The target was large ribosomal subunit protein mL49 from Cypriniformes: MNYIVTPPSLPYMIRRSRMHNVPVYSDIKHGNQHSTLLRKVEGDIWALNKDVKEFLLGLLGKEPPTQVNEVTGTIRIKGQFDKELKDWLLKKGF

The starting design was a 94-residue minibinder: HRVFRLLTPRFIRRARREFMALLGGGEREKRAFARRYARYFRKELSERGVRVSERKIMQFVEKQVEDNLDPHLDEEDIRAIMRHILELALREAQ

Co-folded model of the target and the binder:
């Protein structure tokens, strides 16, 4: 009997580094604006962007601005949410 | 995917070093980078019979630097960025 045992599939995937780190980073853009980067997104990055905005809406009471970069598989979120997003991703099975 | 002869592993390693050096650079360094890479890309495209002005390719490079510069870029990211610039230039020529 052959079957694949995987978590429930999402329309996106996030690759971990060789060190098994969730690729969420804090960053400063233009010298003074803190942001959070989600990197190495594969699949439907816009679906992830939507889920991220919904999660942060529940946490903050409003949706922060986000920027999707399909070239590098990156979502940049205005603000510093690296801890919250790491925990959220871990709960999703990443 | 289109194959561009310019994008050898050696070229990408050098491009990553020079791209990442822009994190500490000003507008002068970014413009010099854009001019240098626009010349490389124009040569690659002209060998394929594709004509795009150096100035227009510089604008594509400058935008990609603006959109993508971050401390976590790896060679895979740089390759994706460089391929994207070449694809934009091809589209411009049509």
């Amino acid at each position: 009997m052959n079957y694949i045992v995987t978590p429930p599939s999402l329309p996106y995937m996030i690759r971990r580094s060789r060190m098994h780190n969730v690729p969420v980073y804090s960053d400063i853009k233009h010298g003074n604006q803190h942001s959070t980067l989600l990197r190495k997104v594969e699949g439907d990055i816009w679906a992830l962007n939507k889920d991220v905005k919904e999660f942060l809406l529940g946490l903050l009471g409003k949706e922060p601005p986000t920027q999707v970069n399909e070239v590098t598989g990156t979502i940049r979120i205005k603000g510093q949410f690296d801890k919250e997003l790491k925990d959220w991703l871990l709960k999703k099975g990443f | 995917h289109r194959v561009f002869r310019l994008l050898t592993p050696r070229f990408i390693r050098r491009a990553r070093r020079e791209f990442m050096a822009l994190l500490g650079g000003g507008e002068r360094e970014k413009r010099a980078f854009a001019r240098r890479y626009a010349r490389y890309f124009r040569k690659e495209l002209s060998e394929r019979g594709v004509r795009v002005s150096e100035r227009k390719i510089m604008q594509f490079v400058e935008k990609q630097v603006e959109d993508n510069l971050d401390p976590h870029l790896d060679e895979e990211d740089i390759r994706a960025i460089m391929r994207h610039i070449l694809e934009l230039a091809l589209r411009e020529a049509q």

The site combined target strands, carrying Y25, D27, L37, R39, N69 and R76, with loops carrying R15, K40, V71 and T72. The binder met it with the end of helix 3, the following loop and helix 4, setting its acidic D70, D74, E76 and D77 among the target's basic side chains.

All structures and effects on binding here were computed, not measured. Each mutant was built from and compared with the best design so far, called the reference.

## Mutant 1: positions 70 and 84

Consider D to L at position 70 together with H to R at position 84. The binder's D70, in the loop, had touched target L37 and formed a salt bridge with target R39, while its H84, in helix 4, rested on target V71. The pair was predicted to worsen binding greatly, and no reliable pose emerged. Losing an acid and adding a base may have suited this positively charged site poorly, but neither mutation was tested alone.

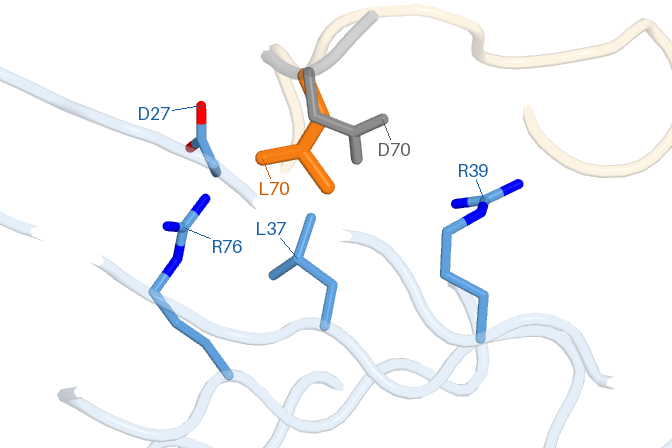
D to L at binder position 70 near target D27, L37, R39 and R76, with the old side chain gray, the new one orange and target residues blue. In every panel, a dashed line is a polar contact in that particular model; some don't hold up in repeat predictions, and the text doesn't count them.

## Mutant 2: position 66

E to K at position 66 reversed a charge in helix 3 that only grazed target K29 and H30. The predicted consequence was preserved binding, and the reference stayed. The lysine found no lasting partner. The salt bridge from binder D70 to target R39 also disappeared, which suggested that it was dispensable.

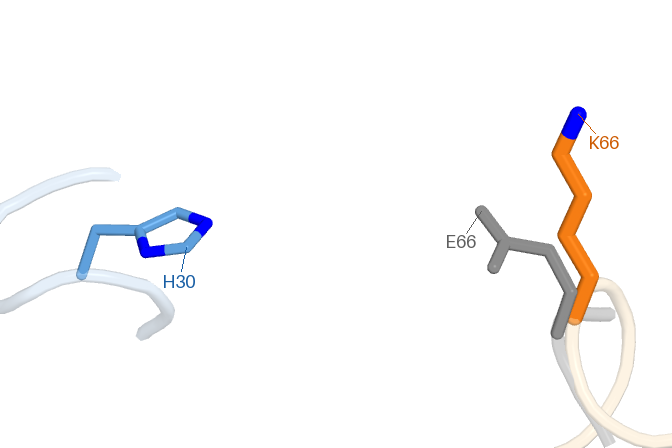
E to K at binder position 66, beside target H30.

## Mutant 3: position 69

L to R at position 69 replaced a loop residue that lightly brushed target R76. With arginine swapped in, the design was predicted to bind more strongly and became the reference. The backbone of binder R69 hydrogen-bonded to target R76, while binder P71 settled on target D27 and binder D77 on target T72. Since these contacts did not involve the new side chain, the gain may have come from a shift in how the loop sat.

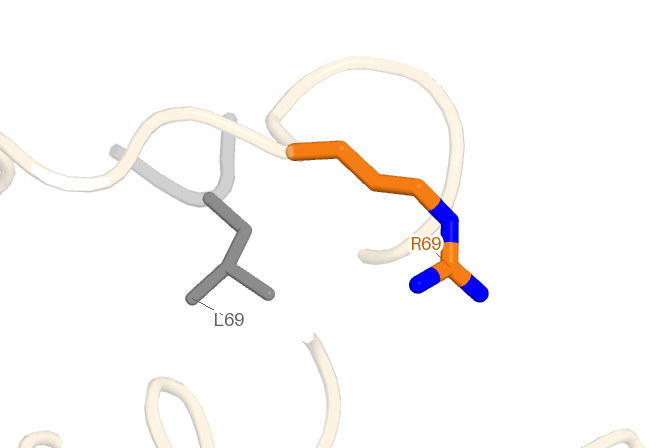
L to R at binder position 69, with no target residue near enough to draw.

## Mutant 4: position 71

Consider P to E at position 71, where the loop's proline lay against target D27. This was predicted to worsen binding. The glutamate formed a salt bridge with target R76, and binder E76 and A80 gained packing on target K40 and V71, respectively. However, binder R69 lost its hydrogen bond, and binder H72 lost both its packing on target Y25 and its backbone bond to target R39. Proline restricts the backbone, so it had probably kept its neighbours in place.

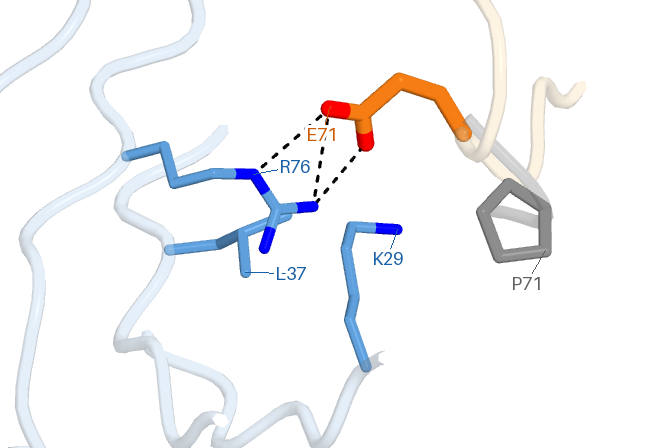
P to E at binder position 71, with the old binder laid onto the new pose, near target K29, L37 and R76.

## Mutant 5: positions 72 and 84

H to T at position 72 came with H to W at position 84. The binder's H72 had packed against target Y25 and R39 and bonded to the latter through its backbone, while its H84 touched target V71. The computed consequence was greatly weakened binding, without a dependable pose. Threonine may have been too short to replace the ring, or tryptophan too bulky, but their effects could not be separated.

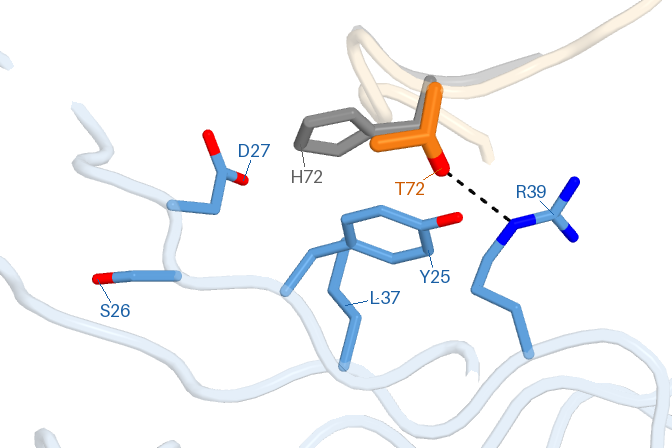
H to T at binder position 72, among target Y25, S26, D27, L37 and R39.

## Mutant 6: position 72

H to Y at position 72 exchanged the ring lying on target Y25 and R39 for a larger one. With this swap, the design ended up a stronger predicted binder and became the reference. Tyrosine kept the histidine's contacts, added packing on target L37 and hydrogen-bonded to the backbone of target S26. Its ring probably covered more of the strand surface while its hydroxyl reached a polar partner.

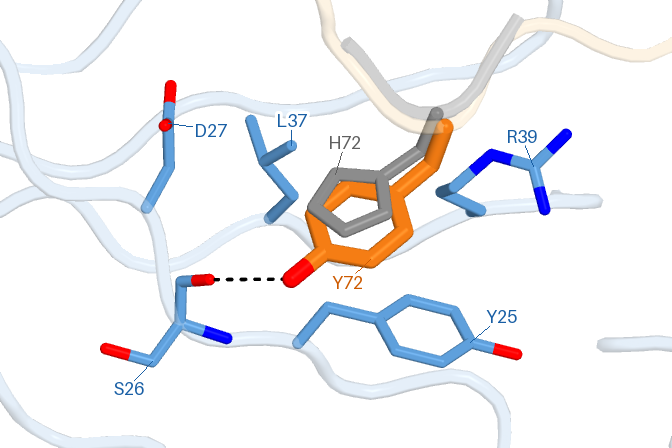
H to Y at binder position 72, among target Y25, S26, D27, L37 and R39.

## Mutant 7: positions 70 and 71

Consider D to N at position 70 with P to L at position 71. By now binder D70 only skimmed target L37, R39, T74 and R76, while binder P71 still lay on target D27. The combination was predicted to worsen binding sharply and gave no trustworthy pose. A loop loosened by losing its proline would fit mutant 4, though the lost charge could also have mattered.

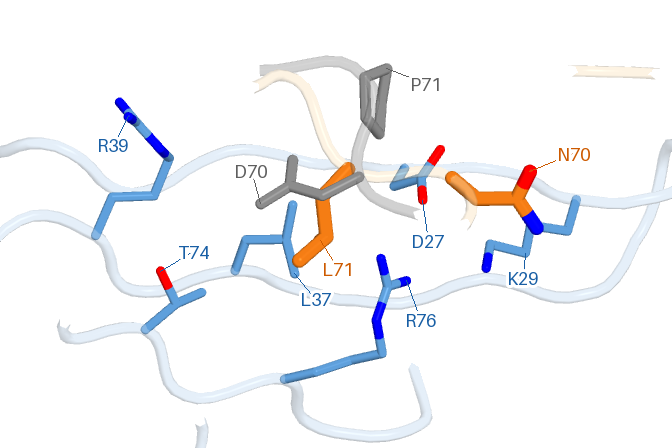
D to N at binder position 70 and P to L at 71, laid onto the earlier pose, near target D27, K29, L37, R39, T74 and R76.

## Mutant 8: positions 68 and 70

N to Q at position 68 lengthened a helix 3 side chain that hydrogen-bonded to target N69, and D to W at position 70 replaced the aspartate skimming target L37 and its neighbours. The predicted consequence was much weaker binding, with no convincing pose. Either glutamine's extra reach or tryptophan's bulk might have disturbed the fit.

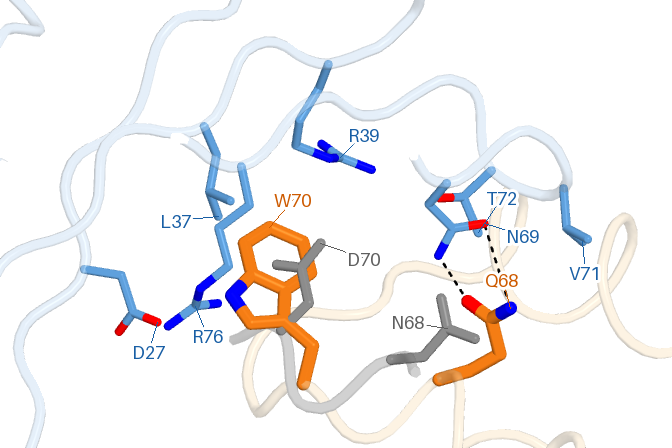
N to Q at binder position 68 and D to W at 70, near target D27, L37, R39, N69, V71, T72 and R76.

## Mutant 9: position 68

N to S at position 68 shortened the side chain bonded to target N69. With serine swapped in, the design was expected to bind much like the reference, and the mutation was not kept at this point. Serine made the hydrogen bond too, so a small polar group appeared sufficient.

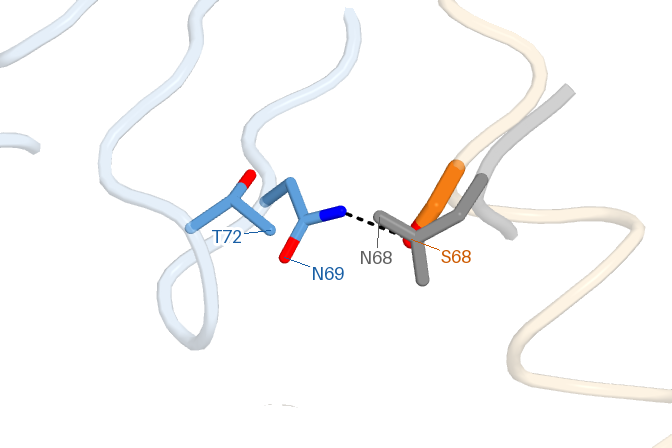
N to S at binder position 68, beside target N69 and T72.

## Mutant 10: position 76

Consider E to P at position 76, where the helix 4 glutamate formed salt bridges with target R15 and K40. This was predicted to worsen binding. Proline kept only a faint contact with target K40. The lost charge pairing was the likely cause, although proline could also have altered the helix.

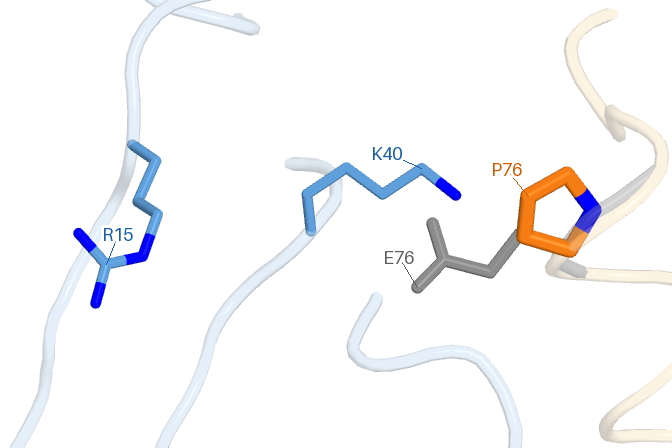
E to P at binder position 76, beside target R15 and K40.

## Mutant 11: position 87

E to R at position 87 reversed a charge farther along helix 4, where the glutamate had no persistent contact with the target. The computed consequence was essentially unchanged binding, so the reference stayed. Arginine found no steady partner either, suggesting that charge mattered little this far from the interface.

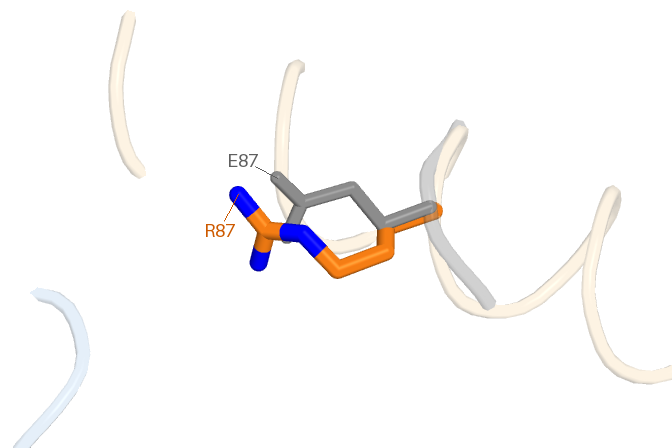
E to R at binder position 87, with no target residue near enough to draw.

## Mutant 12: position 71

P to A at position 71 removed the ring resting on target D27. With alanine swapped in, the design ended up a far weaker predicted binder and had no reliable pose. So small a residue was unlikely to clash, which pointed to the loss of proline's rigidity or packing. Glutamate had perhaps fared less badly because its salt bridge partly compensated.

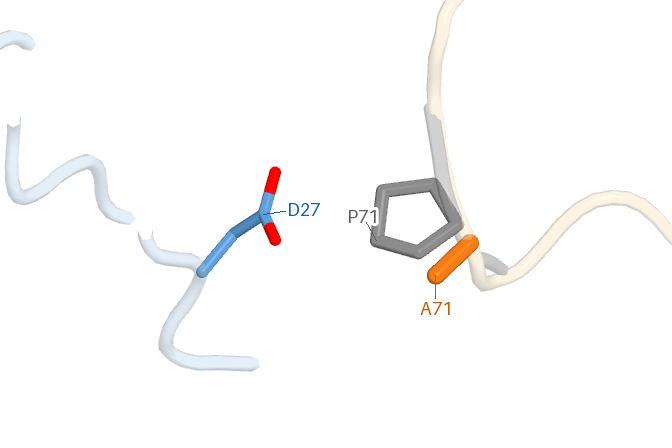
P to A at binder position 71, beside target D27.

## Mutant 13: position 81

Consider I to M at position 81, where the helix 4 isoleucine packed against target T72. This was predicted to worsen binding. Methionine touched the same residue, so the contacts did not explain the loss. Possibly the stiffer, branched isoleucine fitted more snugly.

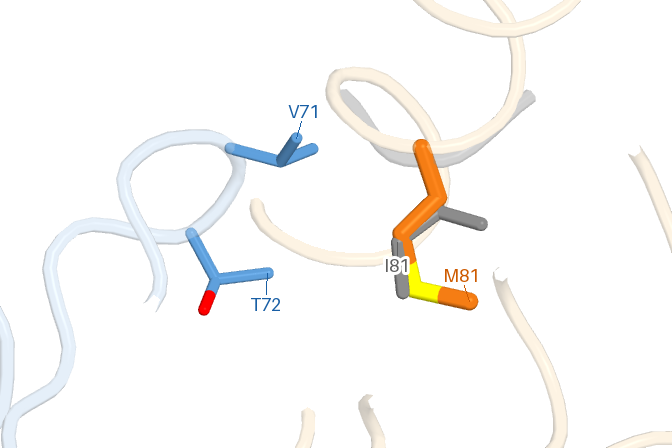
I to M at binder position 81, beside target V71 and T72.

## Mutant 14: positions 71 and 81

P to L at position 71 and I to S at position 81 replaced the residues lying on target D27 and T72, respectively. The predicted consequence was severely weakened binding, and no credible pose was found. Both positions had already proved sensitive on their own, so a looser loop and reduced nonpolar packing may each have contributed.

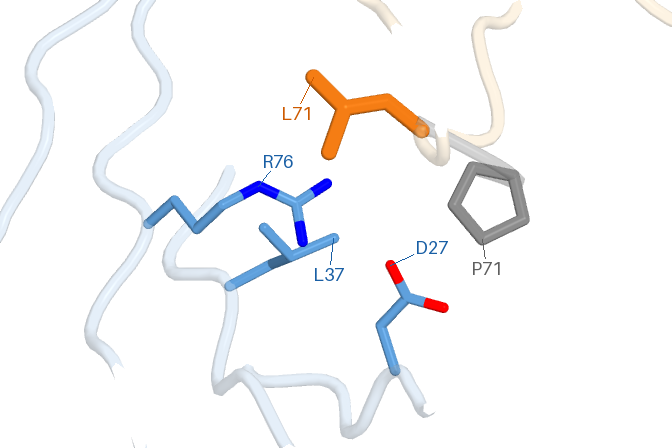
P to L at binder position 71, laid onto the earlier pose, near target D27, L37 and R76.

## Mutant 15: positions 68 and 69

N to S at position 68 came with R to L at position 69, restoring the original leucine. Binder N68 had hydrogen-bonded to target N69, and the backbone of binder R69 to target R76. With both swapped in, the design was predicted to bind more strongly and became the reference. Serine kept its bond, leucine merely brushed target R76, and binder D70 regained its packing on target L37.

Serine alone had been neutral, so the leucine seemed to help in this setting, although arginine had been preferred before serine and tyrosine were present. The contacts did not clearly explain this reversal.

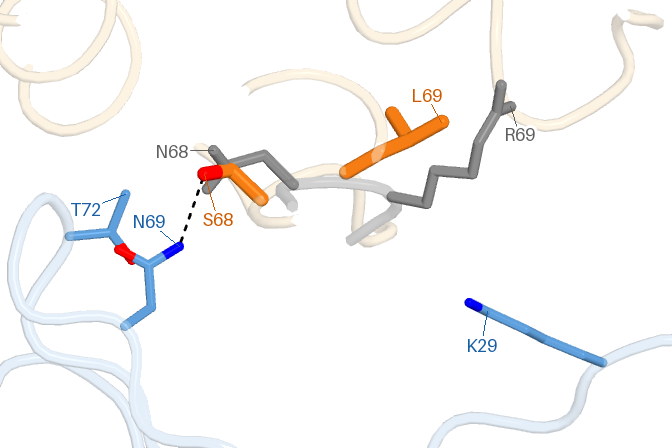
N to S at binder position 68 and R to L at 69, near target K29, N69 and T72.

## Mutant 16: position 72

Consider Y to Q at position 72, where tyrosine lay across target Y25, L37 and R39 and hydrogen-bonded to target S26 and R39. This was predicted to worsen binding. Glutamine kept the contacts with target Y25 and R39 but lost those with L37 and S26. These were exactly what tyrosine had added over histidine, supporting them as the source of its advantage.

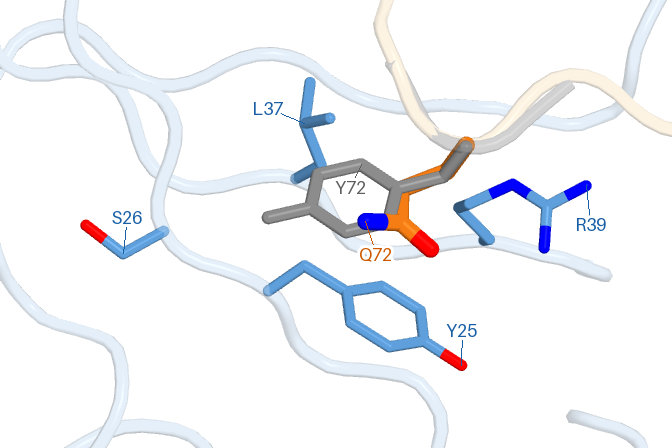
Y to Q at binder position 72, among target Y25, S26, L37 and R39.

## The final design and the target's preferences

Mutant 15 was the best overall, with a confidently modelled interface and far better predicted binding than the start. It carried N to S at position 68 and H to Y at position 72: HRVFRLLTPRFIRRARREFMALLGGGEREKRAFARRYARYFRKELSERGVRVSERKIMQFVEKQVEDSLDPYLDEEDIRAIMRHILELALREAQ

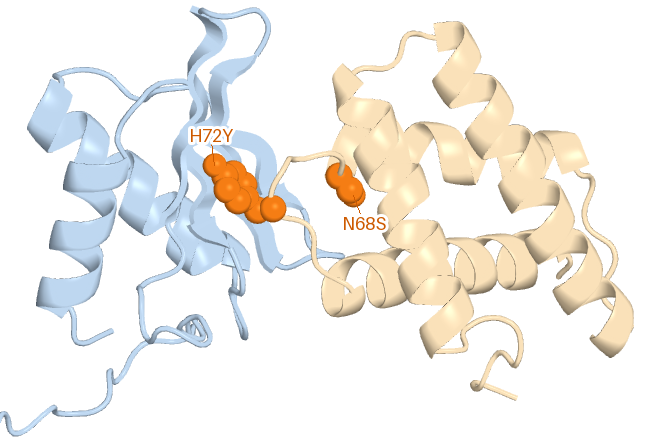
The final complex, with the target pale blue, the binder pale orange and the side chains that differ from the start as orange spheres.

The predictions favored a binder loop with proline at position 71, against target D27, and tyrosine at 72, spanning target Y25, L37 and R39 and bonding to the backbone of target S26. Before these, they favored a small polar residue at 68 to meet target N69, with leucine at 69 once serine and tyrosine were in place.

They also favored keeping binder E76 opposite target R15 and K40, and binder I81 against target T72. Binder D74 and D77, never mutated, completed the acidic patch facing target R39 and K40. Binder D70 and H84 seemed safest left alone, though they were changed only in double mutants.

Charge reversals at binder positions 66 and 87 made little predicted difference. The changes to avoid were replacing the proline at 71, shrinking the aromatic side chain at 72, putting proline in place of the acid at 76 and giving up the branched nonpolar residue at 81.